# Side-chain swaps in a nanobody against a biotin carboxyl carrier protein

The target was the biotin carboxyl carrier protein subunit of a bacterial acetyl-CoA carboxylase, and the binder was a 117-residue nanobody.

Target sequence: MRHEIKAEMSGTVWKLLVKVGDSVTTGQEVIILESMKMEVPIESPCAGTVREILSEPEQFVDEGVTLIIVESTD

Starting nanobody: EVQLVESGGGLVQPGGSLRLSCAASGGTSRNFVMGWFRQAPGKEREFVAAILMRGGRTAYADSVKGRFTISADNSKNTAYLQMNSLKPEDTAVYYCAKDNSGLGFDWGQGTLVTVSS

Folding the sequences together gives this model.
Amino acid sequence: MRHEIKAEMSGTVWKLLVKVGDSVTTGQEVIILESMKMEVPIESPCAGTVREILSEPEQFVDEGVTLIIVESTD
Amino acid sequence: EVQLVESGGGLVQPGGSLRLSCAASGGTSRNFVMGWFRQAPGKEREFVAAILMRGGRTAYADSVKGRFTISADNSKNTAYLQMNSLKPEDTAVYYCAKDNSGLGFDWGQGTLVTVSS
Repeated sequence: MRHEIKAEMSGTVWKLLVKVGDSVTTGQEVIILESMKMEVPIESPCAGTVREILSEPEQFVDEGVTLIIVESTD
Repeated sequence: EVQLVESGGGLVQPGGSLRLSCAASGGTSRNFVMGWFRQAPGKEREFVAAILMRGGRTAYADSVKGRFTISADNSKNTAYLQMNSLKPEDTAVYYCAKDNSGLGFDWGQGTLVTVSS
């Protein structure tokens, strides 16, 4: 099942912590967003495999933008 | 377009308190970081405090921790900076800021805070 991991806030992509093909677990941090010295980790809602990365470092994203697609193992 | 409107500055004695407000209008994002910077005469603008409008994450400059509290009222798209135990060193023009584009901040016009006997 494909899950969209979305930006929970407006901000700039600071770090991508995963690559396409990586395995992730529920609650694993996958991206860090940054705004005004505040770093906010975005977590995977599920276990699975990273299928697509739709964002890149230094990109500004608005709240609700899809950042990563994970295919779940459940 | 985003507009930021600040209020609450003024003259206060050392040890006193002030509350600054910054209301944001325009824009489409509902969860964003808003904060304050300040600039004293002859100095660079420096970070004071920031808040993630939903979820309540905060950040403070070391010089204001324990004395200043930032808060948010999301129904009004407004952030508040409660400044307690004010010192002469806190004298500055305080600017509200919002990071909406990643290439810079949207800034308010500034509100002067003077802490003096």

The site centred on the target's largely hydrophobic stretch from S35 to P41, which includes M36, K37 and M38. Beside it lay the E8 to S10 loop, F60, and the acidic D62 and E63. Numbering runs sequentially along each chain and follows no antibody scheme.

Every structure and outcome here came from computational prediction, and none was measured. Each mutant was compared with the template, meaning the best design up to that point.

## 1. F32Y and L52W

The F32Y and L52W mutant was worth a look, because it impaired predicted binding. The nanobody's L52, in CDR2, had rested against target M9 and V40, while F32 in CDR1 had no stable partner. The mutant could not be placed reliably on the target. Crowding by the bulky tryptophan was a plausible cause, though the swaps were not separated. Neither was kept.

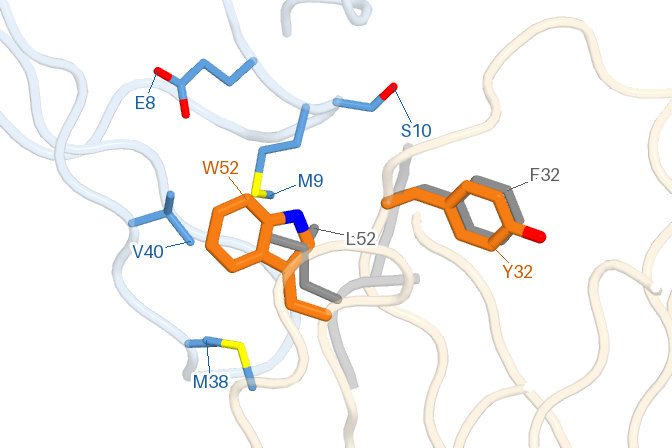
L52W and F32Y near target E8, M9, S10, M38 and V40, with old side chains in gray, new ones in orange and target residues in blue. The close-ups each come from a single predicted structure, whose polar contacts are dashed; the text counts only contacts that most of the models share.

## 2. K98R and G102Q

The K98R and G102Q mutant was predicted to be about as good a binder as the template. In CDR3, arginine at 98 only grazed target M36, as lysine had. Glutamine at 102 turned a marginal contact with target F60 into packing and hydrogen-bonded to the target's E58 backbone. However, framework F37 lost its hold on target M36, perhaps cancelling the gain. The template stayed.

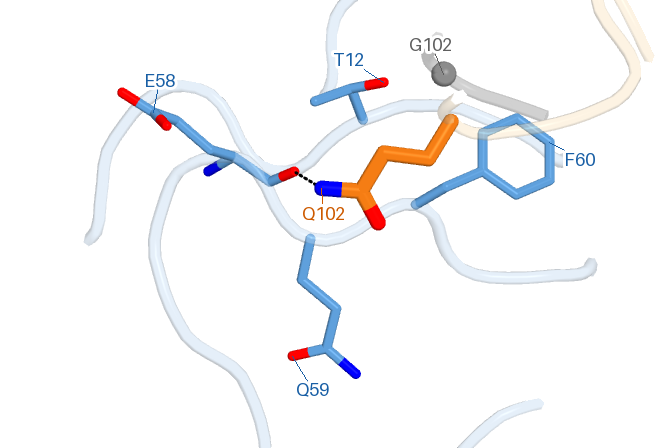
G102Q beside target T12, E58, Q59 and F60.

## 3. A50H and N100F

Against the template, the A50H and N100F mutant lost heavily on predicted affinity. The small A50 of CDR2 had sat against target M36, whereas N100 in CDR3 had no consistent contact. No dependable binding mode emerged, possibly because a histidine ring needed more room than the methionine left. Both swaps were dropped.

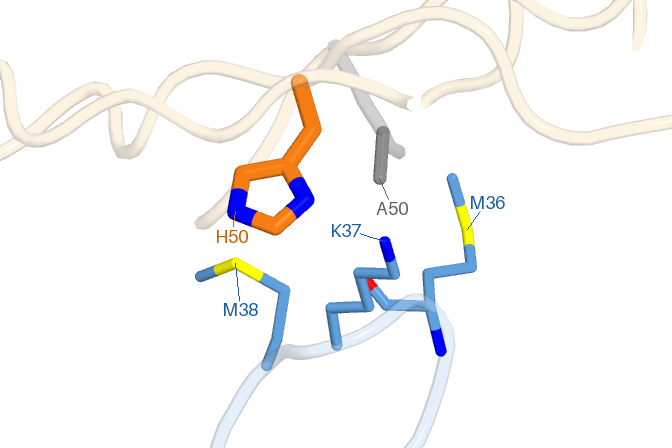
A50H beside target M36, K37 and M38.

## 4. N31D, N100Y, S101D and G102E

Introducing N31D, N100Y, S101D and G102E brought a decline in computed binding. The nanobody's N31 had packed against target M9 and formed hydrogen bonds with E8, S10 and E63, while its residues 100 to 102 at most brushed target F60. The mutant's placement was uncertain, and it was discarded. The added carboxylates may have been repelled by the target's E8, D62 and E63.

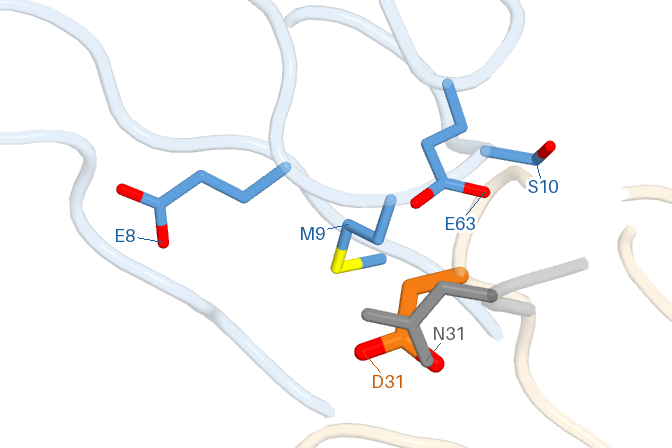
N31D, laid onto the earlier design's pose, with target E8, M9, S10 and E63.

## 5. R30Y, A50S, R57Y and D99V

Benchmarked against the template, the R30Y, A50S, R57Y and D99V mutant ranked higher for predicted binding. In CDR2, Y57 spread across target M38, V40 and P41, where arginine had reached only M38. S50 preserved the packing against target M36 and added a hydrogen bond to its backbone. In CDR3, V99 traded the aspartate's hydrogen bond to target S35 for packing against M36. Y30 retained the main-chain bond to target E63.

Elsewhere, the nanobody's L52 and A59 gained contact with target M38, while its S29 and N31 lost their bonds to target S10, and N31 its packing against M9. Better coverage of the hydrophobic stretch probably outweighed these losses, although no single swap could be credited. This mutant became the template.

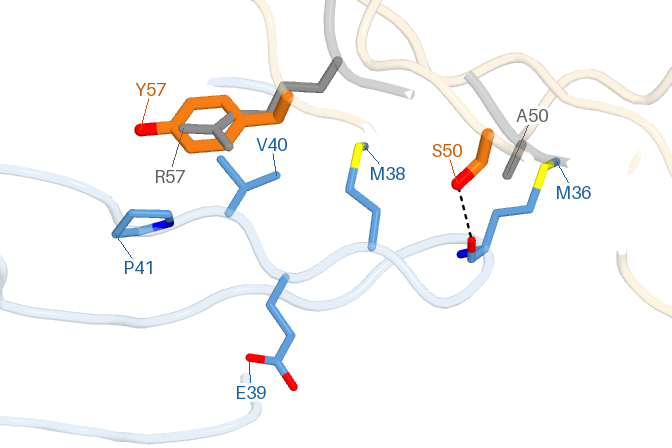
R57Y and A50S with target M36, M38, E39, V40 and P41.

## 6. S29L and S101A

S29L and S101A were evaluated together, and the mutant was predicted to bind far more weakly than the template. The nanobody's S29 had only skimmed target E63, and its S101 had lain at the edge of target S10, F60 and D62. Such light contacts did not explain why the mutant lacked a reliable placement. It was set aside.

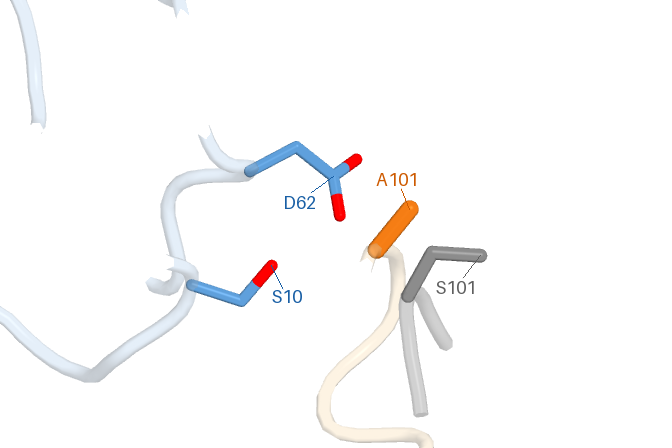
S101A near target S10 and D62.

## 7. N100R and L103G

The N100R and L103G pair deserved a look, because it improved modelled binding. Within CDR3, residue 100 stayed on the fringe of target F60, and glycine at 103 gave up the leucine's packing against that ring. Meanwhile, the nanobody's S101 gained a hydrogen bond to target D62. Glycine may have let the loop settle differently, and arginine may have suited the acidic surroundings. Both swaps entered the template.

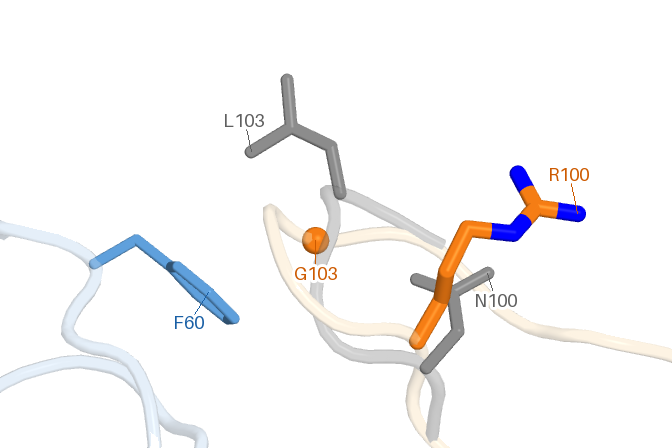
N100R and L103G beside target F60.

## 8. S29K, Y30P, Y57M and G103T

The S29K, Y30P, Y57M and G103T mutant was predicted to be a far worse binder than the template. M57 still covered target M38 and V40 but missed P41. P30 lost the main-chain bond to target E63, as might be expected of a rigid residue with no amide hydrogen. K29 and T103 found no lasting partners, and the nanobody's G102 lost its backbone bond to target D62. Any of these could have contributed, and no swap was kept.

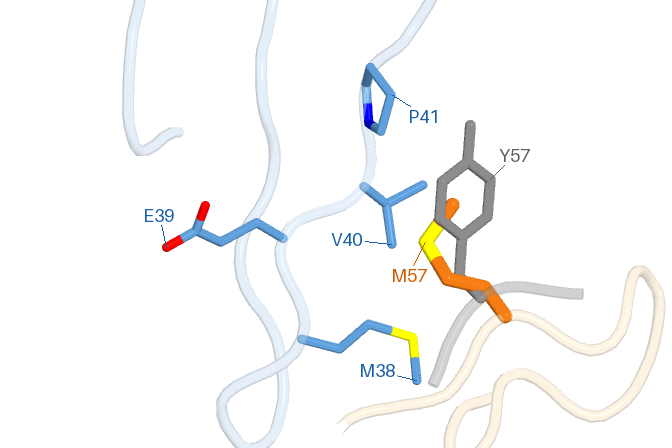
Y57M with target M38, E39, V40 and P41.

## 9. S50F and L52K

Against the template, the S50F and L52K mutant lost by a wide margin on computed affinity. In CDR2, S50 had bonded to the backbone of target M36, and L52 had nestled among target M9, M38 and V40. No convincing complex was found, so the template stood. Phenylalanine probably overfilled a tight space, while lysine brought charge to a greasy patch.

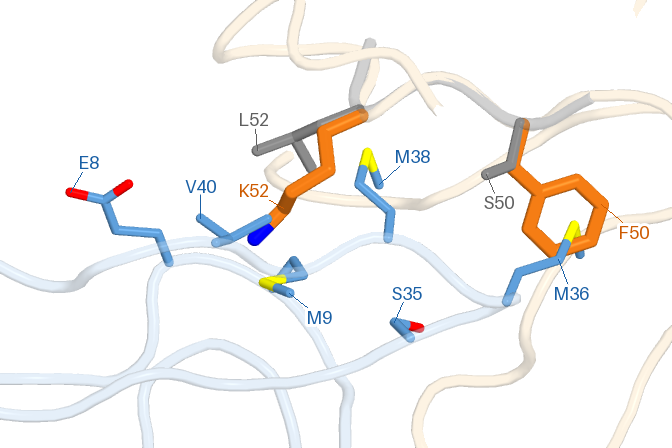
L52K and S50F, laid onto the earlier design's pose, with target M9, M36, M38 and V40 among the residues drawn.

## 10. Y30F, S50D, T58H and G103L

Introducing Y30F, S50D, T58H and G103L gave a steep decline in predicted binding. The nanobody's Y30 and S50 had hydrogen-bonded to target E63 and M36 respectively, while its T58 and G103 were peripheral. The mutant's geometry was too uncertain to read, and it was dropped. Burying an aspartate against the target's methionine was one plausible cost.

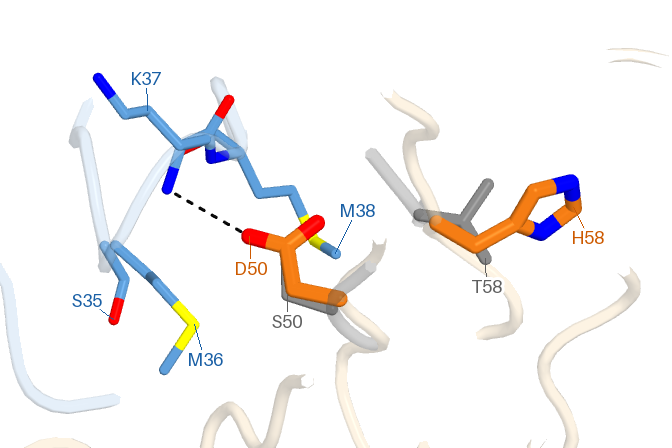
S50D and T58H with target S35, M36, K37 and M38.

## 11. S29H, M34T, S101Y and G102V

Benchmarked against the template, the S29H, M34T, S101Y and G102V mutant ranked far lower for modelled binding. S29 and M34 in CDR1 had hardly met the target, but S101 and the G102 backbone in CDR3 had both bonded to target D62. Larger residues may have disrupted that arrangement, though no trustworthy complex was available to confirm it. The template was unchanged.

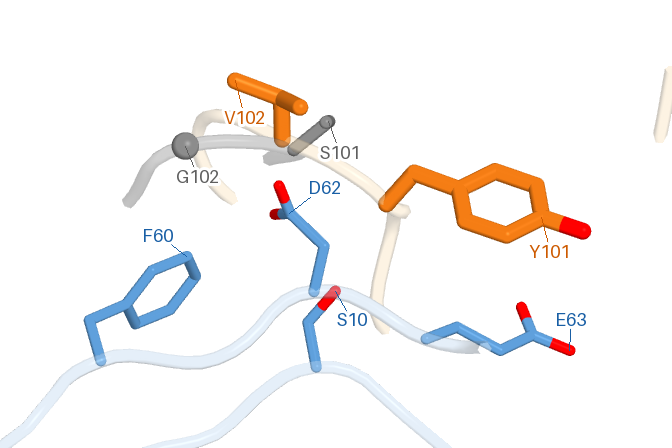
S101Y and G102V near target S10, F60, D62 and E63.

## 12. Y30F and R100N

Y30F and R100N were evaluated next, and this binder was expected to bind more weakly than the template. F30 kept the main-chain bond to target E63, and N100 grazed target F60 as arginine had. Elsewhere, the nanobody's A59 gained contact with target K37, but its N31 let go of target E8, and its S101 and G102 released target D62. The replaced side chains may therefore have helped position their neighbours, and both were retained.

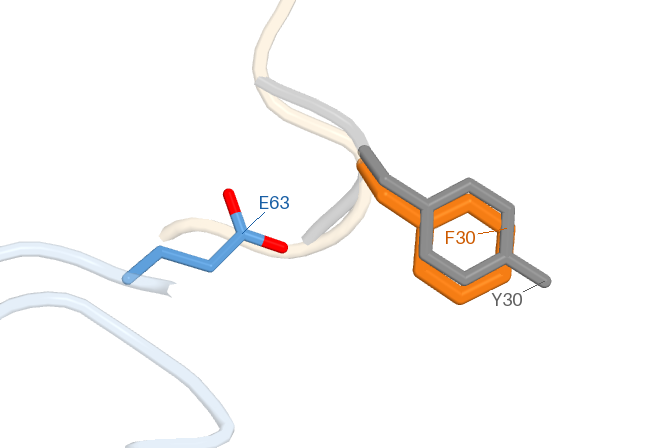
Y30F beside target E63.

## 13. N31K and K98F

The N31K and K98F mutant merited attention, because it severely impaired predicted binding. The nanobody's N31 had bonded to target E8 and E63, while its K98 lay at the margin of target M36. The mutant had no reliable placement and was discarded. A long lysine probably could not reproduce the short amide's bond to the E8 backbone, although K98F may also have mattered.

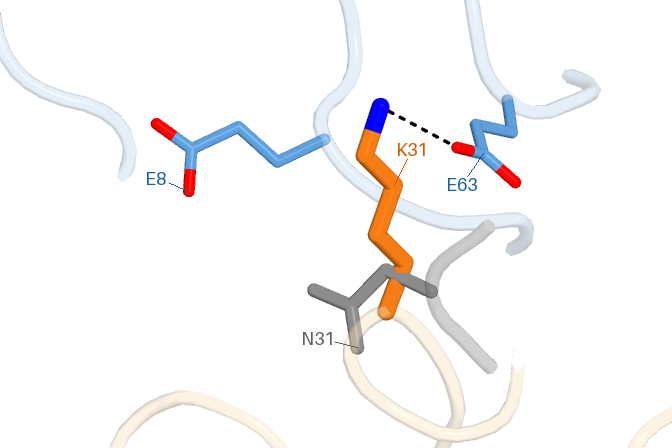
N31K with target E8 and E63.

## 14. Y30R, S50A, V99E and F105L

The Y30R, S50A, V99E and F105L mutant was modelled as a much worse binder than the template. A50 lost the hydrogen bond and close packing with target M36. E99 left that methionine for target S10, S35 and F60, bonding to S35. R30 still held target E63, L105 still met M36, and the nanobody's A97 joined it there. The new contacts apparently could not repay a lost hydroxyl, a lost ring and a possibly buried charge. Nothing was carried forward.

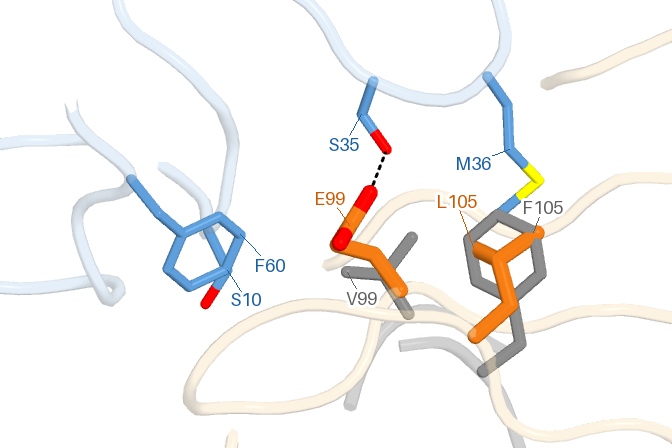
V99E and F105L with target S10, S35, M36 and F60.

## 15. S29G and F32Y

Against the template, the S29G and F32Y mutant won on predicted affinity. Contacts did not explain this: in CDR1, residue 29 still only brushed target E63, and residue 32 still had no steady partner. A change in the loop's preferred shape was one possibility. Both swaps joined the template, and the result strengthened the suspicion that L52W had been the liability in the first mutant.

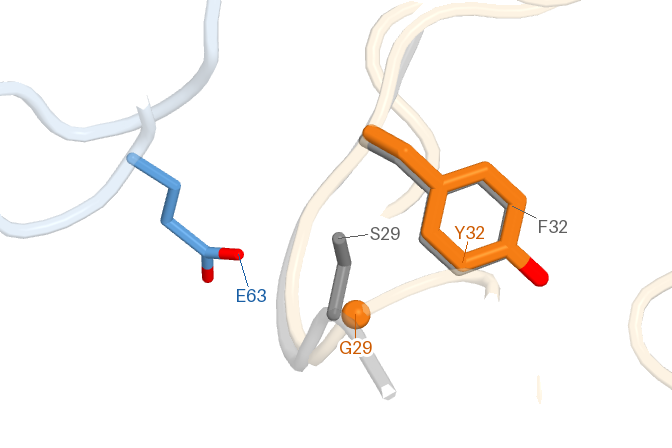
S29G and F32Y near target E63.

## 16. R100L and F105N

Introducing R100L and F105N produced a decline in expected binding. In CDR3, F105 had pressed against target M36, which the smaller, polar asparagine scarcely reached. L100 remained peripheral to target F60, and the nanobody's V33 gained contact with target M9. Poorer cover for M36 or the loss of positive charge could have been responsible. The template stayed.

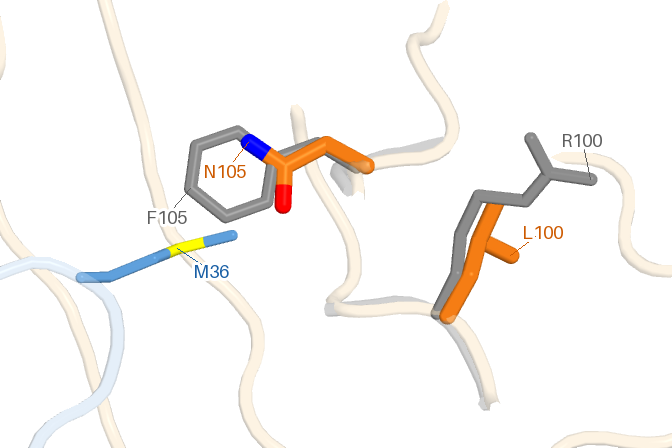
R100L and F105N with target M36.

## 17. N31Y and V99I

Benchmarked against the template, the N31Y and V99I mutant ranked far lower for computed binding. Y31 kept the main-chain bond to target E63 but lost the asparagine's bond to the E8 backbone. I99 met target M36 and F60 as valine had, and the nanobody's L52 slipped off target V40. The missing amide was a likely cause, though crowding by isoleucine could not be excluded. Neither swap was kept.

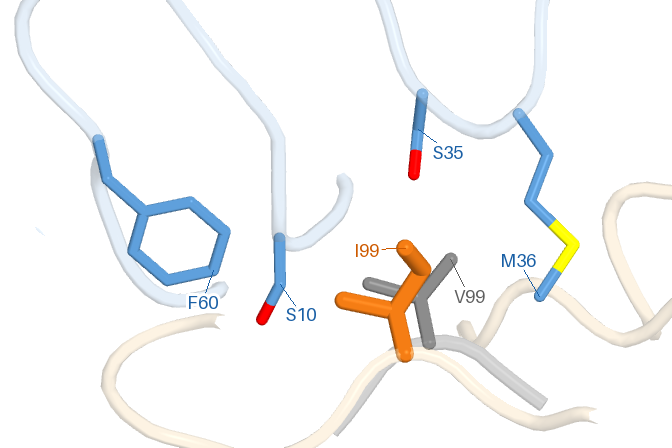
V99I with target S10, S35, M36 and F60.

## The resulting design

The best design overall was mutant 15, which carried S29G, R30Y, F32Y, A50S, R57Y, D99V, N100R and L103G. Its predicted binding was far better than that of the starting nanobody, and its interface was modelled with confidence.

Final nanobody: EVQLVESGGGLVQPGGSLRLSCAASGGTGYNYVMGWFRQAPGKEREFVASILMRGGYTAYADSVKGRFTISADNSKNTAYLQMNSLKPEDTAVYYCAKVRSGGGFDWGQGTLVTVSS

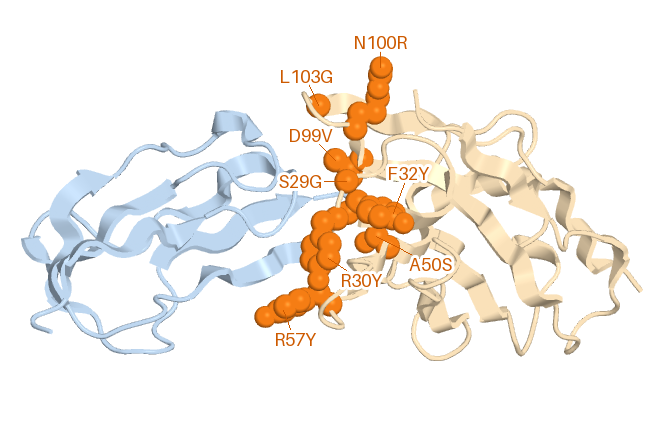
The whole final complex, with the target in pale blue, the nanobody in pale orange and side chains that differ from the start as orange spheres.

## What this target wants from a binder

The predictions favored hydrophobic cover for the target's methionines. The nanobody's V33, F37, F47, V99 and F105 surrounded target M36, with a small serine at 50 bonding to its backbone. Leucine at 52 and tyrosine at 57 extended the cover across target M9, M38, V40 and P41.

Around that core, they favored compact hydrogen-bonding residues: asparagine at binder position 31 for the target's E8 backbone, and serine and glycine at 101 and 102 for target D62. The main chain at 30 and 31 held target E63. Glycines at 29 and 103, tyrosine at 32 and arginine at 100 accompanied predicted gains despite little direct contact.

Because swaps always came in groups, the warnings remain inferences. The predictions argued against bulk or charge at binder positions 50 and 52, replacing N31 or S101, giving up the rings at 57 and 105, and placing acidic side chains against the target's methionines or near its acidic rim.